# Side-chain swaps in a minibinder against archaeal ribosomal protein uS4

Target, the archaeal small ribosomal subunit protein uS4: MGDPKKKHKSFNTPKRPYNTEALMEELRIIGAYGLRNKRELWKAHTELSTLRGRARDLLSLDAAEREVREKALIEKLALRGLVMENGRLEDVLTLSVEDLLERRLQTYIFRRGMASSLFQARQLIAHGHITIDDVKVTSPSYQIKITDEEKLDYAKSSPYNSPGHPLRRELEVEEAVEEAPAREARRLE

Starting binder, 67 residues: GLYEALLEFFRRYHRRFLEGNLRGYRRIKDKEEKRRAYRDMKEDERELIRMFEDLFEEVEELERENQ

Folding the sequences together gives this model.
Amino acid sequence: MGDPKKKHKSFNTPKRPYNTEALMEELRIIGAYGLRNKRELWKAHTELSTLRGRARDLLSLDAAEREVREKALIEKLALRGLVMENGRLEDVLTLSVEDLLERRLQTYIFRRGMASSLFQARQLIAHGHITIDDVKVTSPSYQIKITDEEKLDYAKSSPYNSPGHPLRRELEVEEAVEEAPAREARRLE
Amino acid sequence: GLYEALLEFFRRYHRRFLEGNLRGYRRIKDKEEKRRAYRDMKEDERELIRMFEDLFEEVEELERENQ
Repeated sequence: MGDPKKKHKSFNTPKRPYNTEALMEELRIIGAYGLRNKRELWKAHTELSTLRGRARDLLSLDAAEREVREKALIEKLALRGLVMENGRLEDVLTLSVEDLLERRLQTYIFRRGMASSLFQARQLIAHGHITIDDVKVTSPSYQIKITDEEKLDYAKSSPYNSPGHPLRRELEVEEAVEEAPAREARRLE
Repeated sequence: GLYEALLEFFRRYHRRFLEGNLRGYRRIKDKEEKRRAYRDMKEDERELIRMFEDLFEEVEELERENQ
């Protein structure tokens, strides 16, 4: 009896009932960056949204004030390796969530060849095997700065710091490991 | 459909997780370090599975609404 009579297409129009494309993209990113929970992905999306919002706000300012604030923002983002030092606000608007995720310590040490998989990279970091300037960093989500890159190393007390350790031999085959995430993403299509 | 795609992705992702962790784990010689590594791997696995349980529930709910 309380059934709404056909609100008809006007108000009971099915919302876009299914967003397969968004789910597939989310899974691709989870797979590509070795994420273990949606909070990690959501945090990156939120940060990107905040950065884009700041860039848009600055673009609406008078030219003199915009130039001062643009320089400050660009310098901060360039330190994080997200834009070039001579970058512009427009470059911030073209950032992707992948660009942010590439700067996670987990991702960076995997790309650099210090870990044989993204999952091993998380364990190495969590167990204190990775240092920046001889200080252990145990957060996989640490946002690496360009000034950190040359100071990154295995902890001196770590077995992984020894030449000939089995992990170092495994890293010689990293190209094969690197292809696996791409194949995983294609199969979800 | 979408449920099948998610299930296939989960199976492959879970396998990548296990393989990515086990090689290093098997080479740990210190017993206390090995116990800690095992505990951390199991905690990480639970978190990963929980993420997919949530995803499966979302897919099932959406598919039910579309019927």

The target site spans helices and loops, including the stretches from Tyr18 to Lys38 and from Ser116 to His129. The binder meets it with two helices. Each round is compared with the reference, the best design so far. Every structure here, and every gain, loss or tie, is computed rather than measured.

## Round 1: Tyr13→Phe

Q: Could you tell me whether Tyr13→Phe improves affinity for the target?

A: No, predicted affinity drops sharply. In the binder's first helix, Tyr13 lies against target Ile30, Gly31, Gly34 and Phe119 and hydrogen-bonds to the backbone of Ile30 and Leu35. The variant has no reliable modelled placement, suggesting that the missing hydroxyl is an anchor.

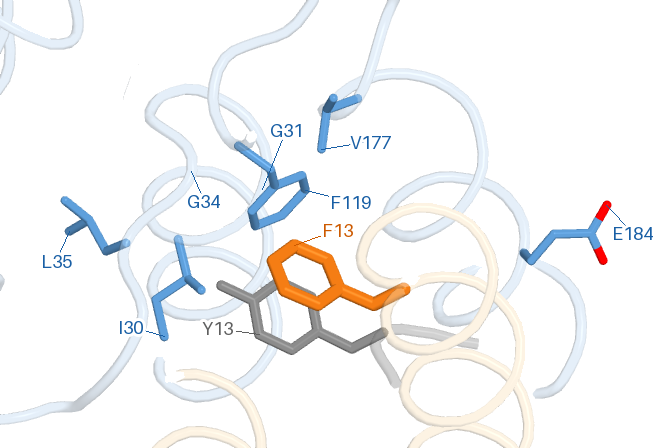
Tyr13→Phe near target Ile30, Leu35 and Phe119, with the old side chain gray, the new one orange and target residues blue. Dashes in these pictures mark polar contacts in a single prediction; a bond that most other predictions lack is treated as absent in the text.

## Round 2: Tyr13→Glu

Q: Is the Tyr13→Glu variant a stronger binder?

A: No, it is predicted to be far weaker, and its position on the target is uncertain. Glutamate lacks tyrosine's ring and cannot normally donate hydrogen bonds, so it probably replaces neither the packing nor the backbone bonds.

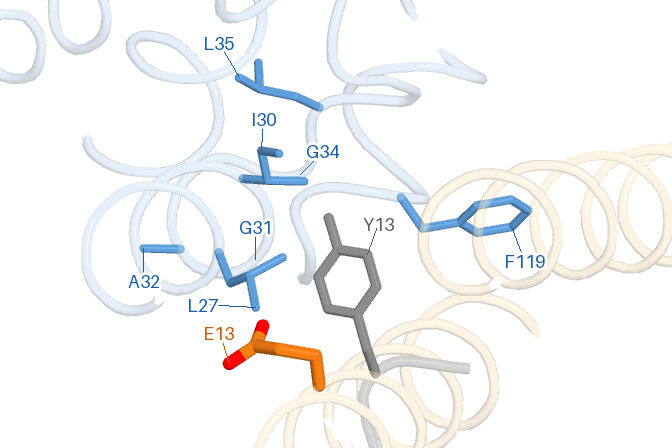
Tyr13→Glu near target Ile30, Gly31, Leu35 and Phe119.

## Round 3: Arg27→Thr + Leu48→Phe

Q: Should I expect Arg27→Thr + Leu48→Phe to boost binding?

A: No, expect a steep decline. In the reference, binder Arg27 forms a salt bridge with target Glu170, and Leu48, in the second helix, grazes target Arg36. No trustworthy complex emerges for the variant. Lost charge or added bulk could be responsible; the pair cannot tell us which.

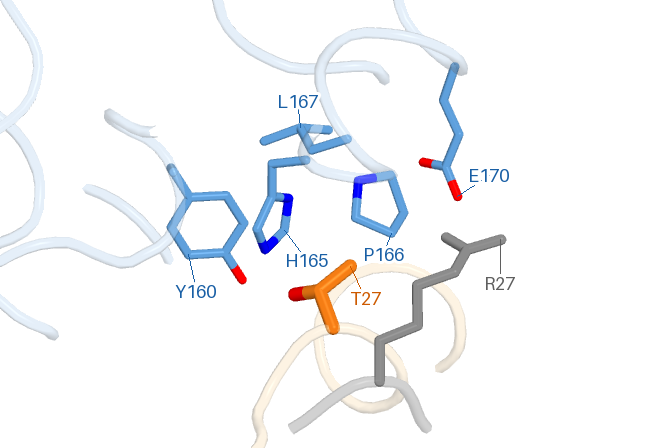
Arg27→Thr near target Tyr160 and Glu170, with the variant laid onto the earlier pose.

## Round 4: Val59→Phe

Q: After Val59→Phe, does binding go down?

A: Yes, predicted binding goes down a long way. Both side chains only brush target Leu23 from the second helix. The binder shifts, bringing its Leu55 against target Leu27 while its Met51 leaves target Arg36. The ring may disturb the fit, though these contacts hardly explain so large a loss.

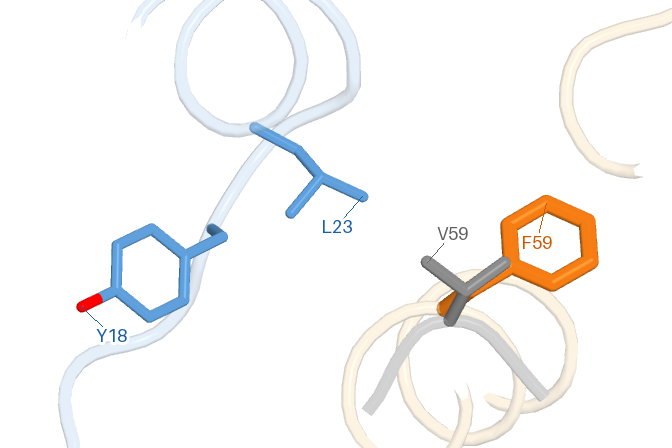
Val59→Phe near target Tyr18 and Leu23.

## Round 5: Phe9→Met

Q: Should the Phe9→Met variant bind worse than the reference?

A: Yes, it is predicted to be much worse. Phe9, in the binder's first helix, rests on target Leu27 and Leu188, whereas the variant cannot be placed with confidence. Methionine is also hydrophobic, so the ring's flat, rigid shape may be what matters.

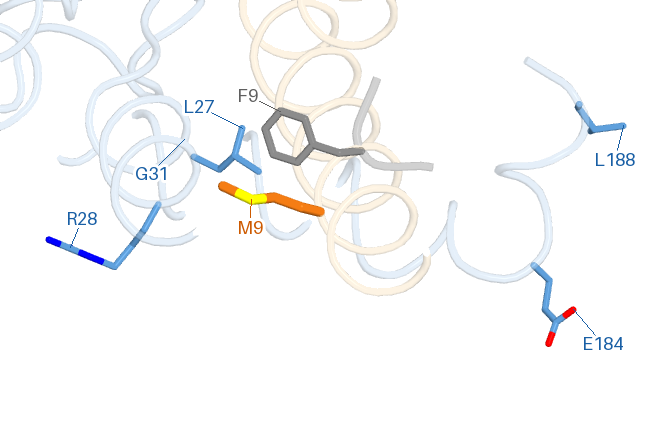
Phe9→Met near target Leu27 and Leu188.

## Round 6: Ala5→Glu

Q: Could you tell me whether Ala5→Glu improves affinity?

A: No, predicted affinity is steady. Ala5, early in the first helix, has no lasting contact with the target, and glutamate merely skims target Met24. The position seems peripheral enough to tolerate a charge. The reference stays.

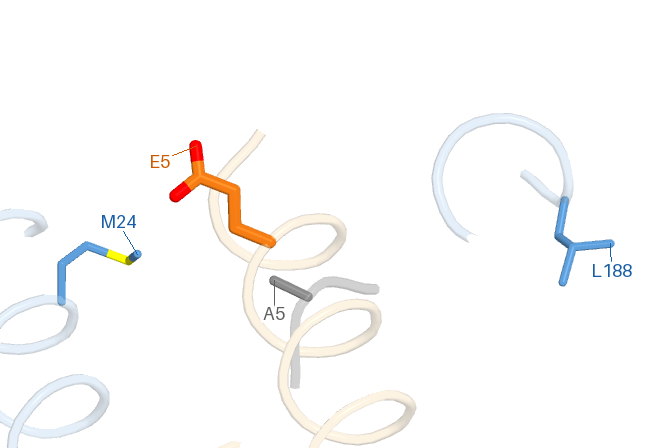
Ala5→Glu near target Met24 and Leu188.

## Round 7: Arg16→Gln

Q: Is the Arg16→Gln variant a stronger binder?

A: No, it is predicted to bind about as well. Binder Arg16, in the first helix, hydrogen-bonds to the backbone of target Gly31 and leans on Phe119. Glutamine keeps only a faint touch on Phe119, while binder Asp40 settles against target His127. Arginine's contacts appear dispensable or compensated, and the reference is unchanged.

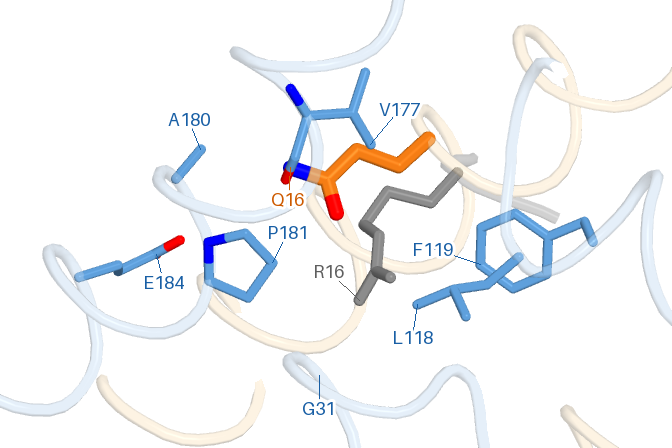
Arg16→Gln near target Gly31 and Phe119.

## Round 8: Arg36→Gln + Leu62→Tyr

Q: Should I expect Arg36→Gln + Leu62→Tyr to boost binding?

A: No, expect little change. Both sit in the binder's second helix. Position 36 loses a marginal contact with target His127. Leu62 rests on target Tyr18, whereas tyrosine only grazes Tyr18 and Asn19. Neither swap builds a firm contact, and neither is kept.

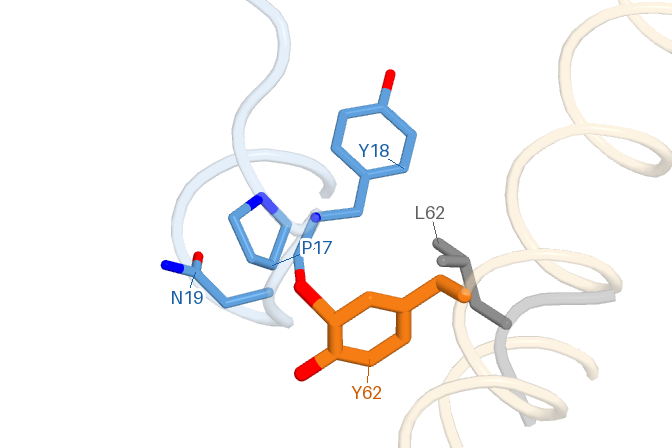
Leu62→Tyr near target Tyr18 and Asn19.

## Round 9: Arg16→Gln + Ala37→Met

Q: After Arg16→Gln + Ala37→Met, does binding go down?

A: No, predicted binding goes up instead, and this becomes the reference. Gln16 gives up the bond to target Gly31 but lies against Phe119. In the second helix, Ala37 skims target Gln123 and His127, while the longer Met37 just reaches Tyr160 and Leu167. The binder repositions, with its Asn21 meeting target Phe119 and its loop residue Ile28 meeting His165 and Pro166.

Since Arg16→Gln alone is neutral, methionine probably contributes, either by itself or together with glutamine.

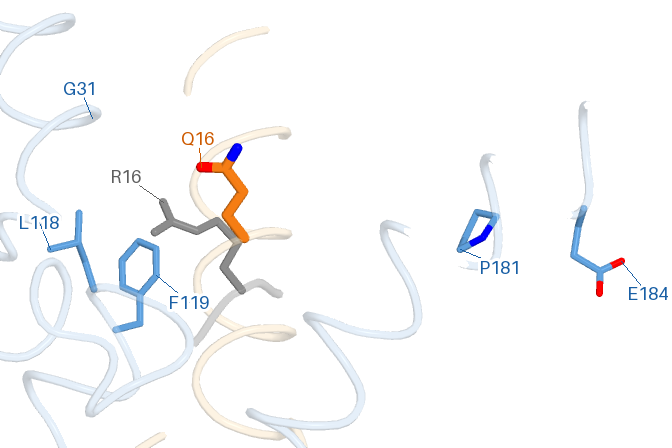
Arg16→Gln near target Gly31 and Phe119.

## Round 10: Gly20→Lys + Val59→Ala

Q: Should the Gly20→Lys + Val59→Ala variant bind worse than the reference?

A: Yes, worse, by prediction. In the first helix, Gly20 lightly meets target Ser117, Phe119 and Gln120, while lysine presses against Ser117 and Phe119. Ala59, like valine, hardly reaches target Leu23. Binder Asn21 loses target Phe119, and Ile28 loses Pro166. Lysine may crowd a close approach, or valine may be the size that suits position 59; the effects cannot be separated.

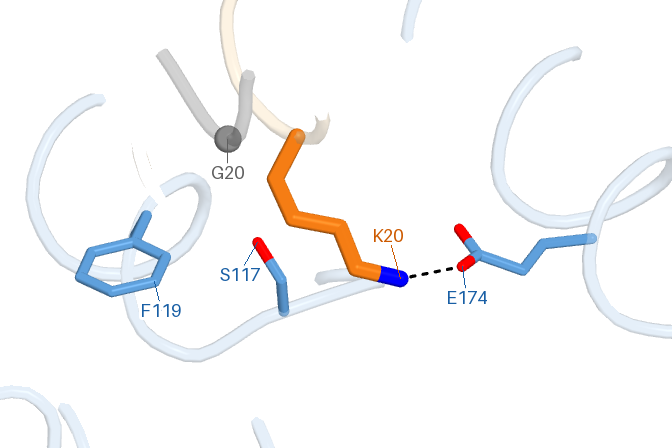
Gly20→Lys near target Ser117 and Phe119.

## Round 11: Leu48→Ile

Q: Could you tell me whether Leu48→Ile improves affinity?

A: Yes, predicted affinity improves, and the swap is carried forward. Where leucine grazes target Arg36, Ile48 nestles against it and makes a backbone-to-backbone hydrogen bond. The binder shifts: its own Arg36 meets target His127, its Ile28 leaves His165 and Pro166, and its Glu33 loses a bond to His165. Isoleucine branches nearer the backbone, which may seat the helix better against this target loop.

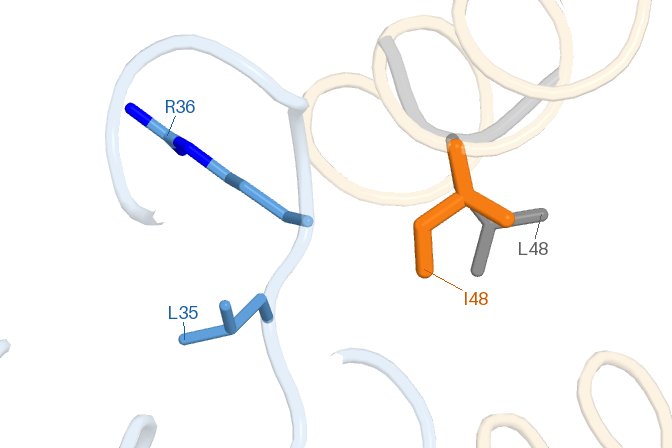
Leu48→Ile near target Leu35 and Arg36, with the old binder laid onto the new pose.

## Round 12: Glu58→Arg

Q: Is the Glu58→Arg variant a stronger binder?

A: Yes, it is predicted to be stronger and becomes the reference. Binder Glu58, late in the second helix, forms a salt bridge with target Lys38 but sits near the like-charged Glu26. Arginine instead lies against target Tyr18. As the binder moves, its Asn21 gains a backbone hydrogen bond to target Gln123, its Ile28 meets Pro159, and its Arg36 leaves His127. Relieved repulsion and arginine's liking for aromatic rings plausibly outweigh the lost bridge.

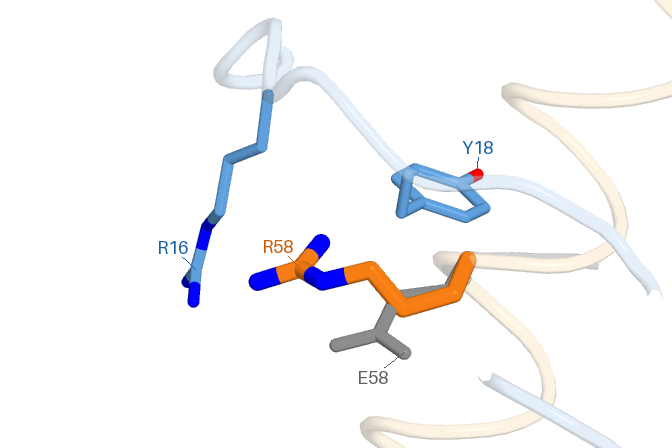
Glu58→Arg near target Arg16 and Tyr18, with the old binder laid onto the new pose.

## Round 13: Phe17→Trp

Q: Should I expect Phe17→Trp to boost binding?

A: No, expect about the same. Either ring rests on target Phe119 from the first helix. The complex rearranges: binder Phe9 gains target Gly31, and Leu55 gains Leu27 and Lys38, while Tyr13 loses Gly31, Gly34 and its bond to Ile30. The trades seem to cancel, and Phe17 stays.

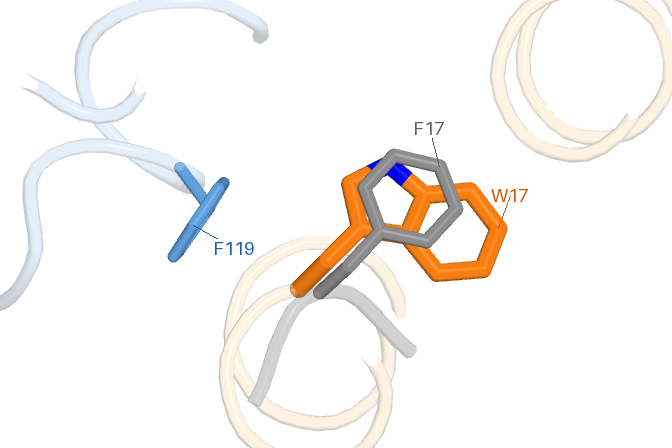
Phe17→Trp beside target Phe119.

## Round 14: Ala5→Glu + Tyr13→Phe

Q: After Ala5→Glu + Tyr13→Phe, does binding go down?

A: Yes, predicted binding goes down. Glu5 again skims target Met24. Phe13 keeps tyrosine's packing but not its backbone bonds. In the shifted complex, binder Glu53 meets target Pro4 and Glu61 pairs with target Arg16, but binder Gln16, Asn21 and Arg27 lose contacts with Phe119, Gln123 and Tyr160, respectively. The earlier single swaps make the missing hydroxyl the likelier cause.

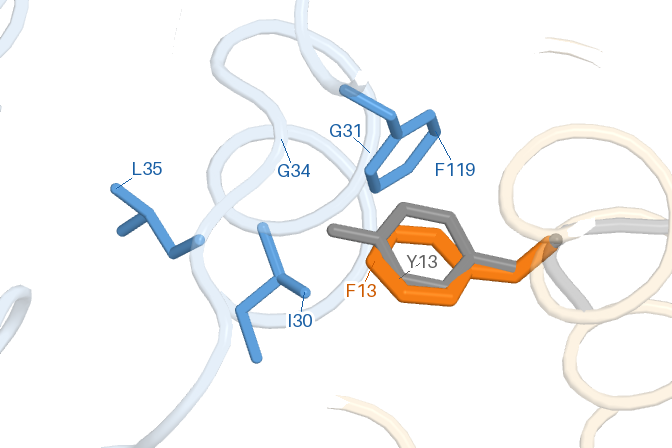
Tyr13→Phe near target Ile30, Leu35 and Phe119, with the old binder laid onto the new pose.

## Round 15: Tyr13→Phe

Q: Should Tyr13→Phe alone bind worse than the current reference?

A: Yes, it is expected to be worse, though the loss is milder than in round 1. The ring still meets target Ile30, Gly31, Gly34 and Phe119, but the backbone bonds are gone. Binder Leu2, Arg27 and Ile28 also part from target Thr20, Tyr160 and Pro159, respectively. With the ring's contacts preserved, this points to the hydroxyl itself.

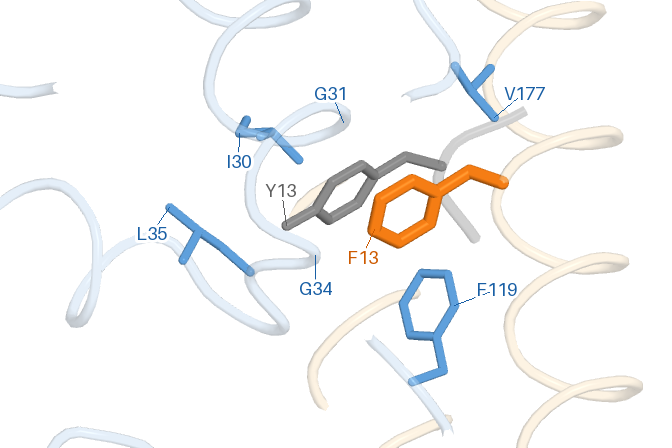
Tyr13→Phe near target Ile30, Gly34, Leu35 and Phe119.

## Round 16: Glu33→Leu

Q: Could you tell me whether Glu33→Leu improves affinity?

A: No, predicted affinity drops. Binder Glu33, early in the second helix, hydrogen-bonds to target His129; leucine cannot, and only brushes His127. The binder shifts, and its Ile48 regains the backbone bond to target Arg36, but its Arg27 and Ile28 leave Tyr160 and Pro159. This spot appears to prefer a polar partner.

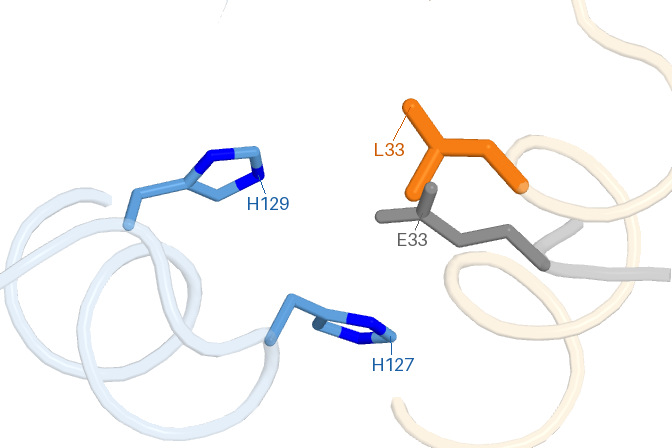
Glu33→Leu near target His127 and His129.

## Round 17: Asp40→Ile

Q: Is the Asp40→Ile variant a stronger binder?

A: No, it is predicted to be far weaker. Asp40, in the binder's second helix, both touches and hydrogen-bonds to target His127. Isoleucine rests against Ala126 and His127 without that bond. The binder moves, its Asp54 meeting target Lys38, while its Asn21 and Glu33 lose their bonds to Gln123 and His129 and its Ile28 leaves Pro159. Aspartate may hold this whole polar patch in register.

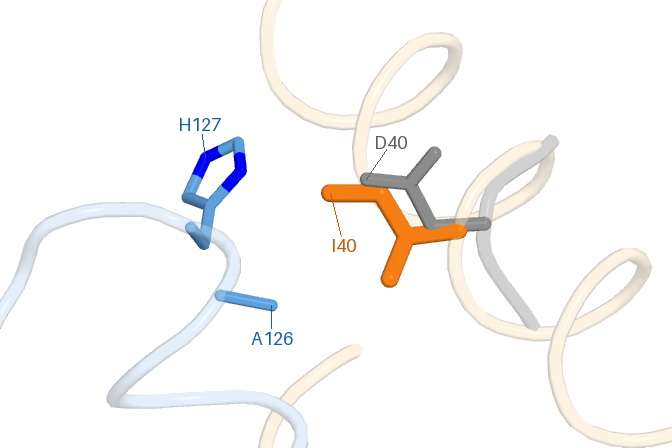
Asp40→Ile near target Ala126 and His127, with the old binder laid onto the new pose.

## The resulting design

The best design carries Arg16→Gln + Ala37→Met + Leu48→Ile + Glu58→Arg. It is predicted to bind far better than the start, with a confidently modelled interface.

Its sequence: GLYEALLEFFRRYHRQFLEGNLRGYRRIKDKEEKRRMYRDMKEDEREIIRMFEDLFERVEELERENQ

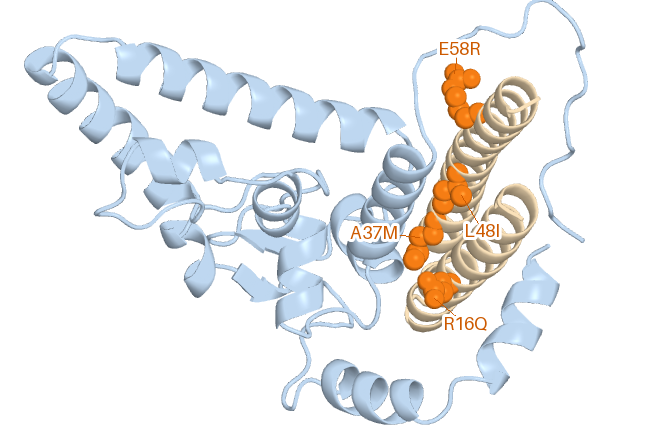
The whole final complex, with the target pale blue, the binder pale orange and side chains that differ from the start as orange spheres.

## What this target wants

On the binder's first helix, the predictions favor Phe9 against target Leu27, an aromatic residue at 17 against Phe119, and Tyr13, whose ring packs while its hydroxyl bonds to the target backbone.

On the second helix, they favor the hydrogen-bond acceptors Glu33 and Asp40 opposite target His129 and His127. Met37, introduced with Gln16, ends up against target Gln123 and His127. Isoleucine is preferred to leucine at 48, beside target Arg36, and arginine to glutamate at 58, beside Tyr18. Binder Asp44, Glu47 and Met51 also engage the target stretch from Arg36 to Lys38, although no round tests them.

The predictions argue against removing Tyr13's hydroxyl, replacing the ring at 9 with methionine, putting a bulky ring at 59, or trading the hydrogen bonds at 33 and 40 for hydrophobic contact.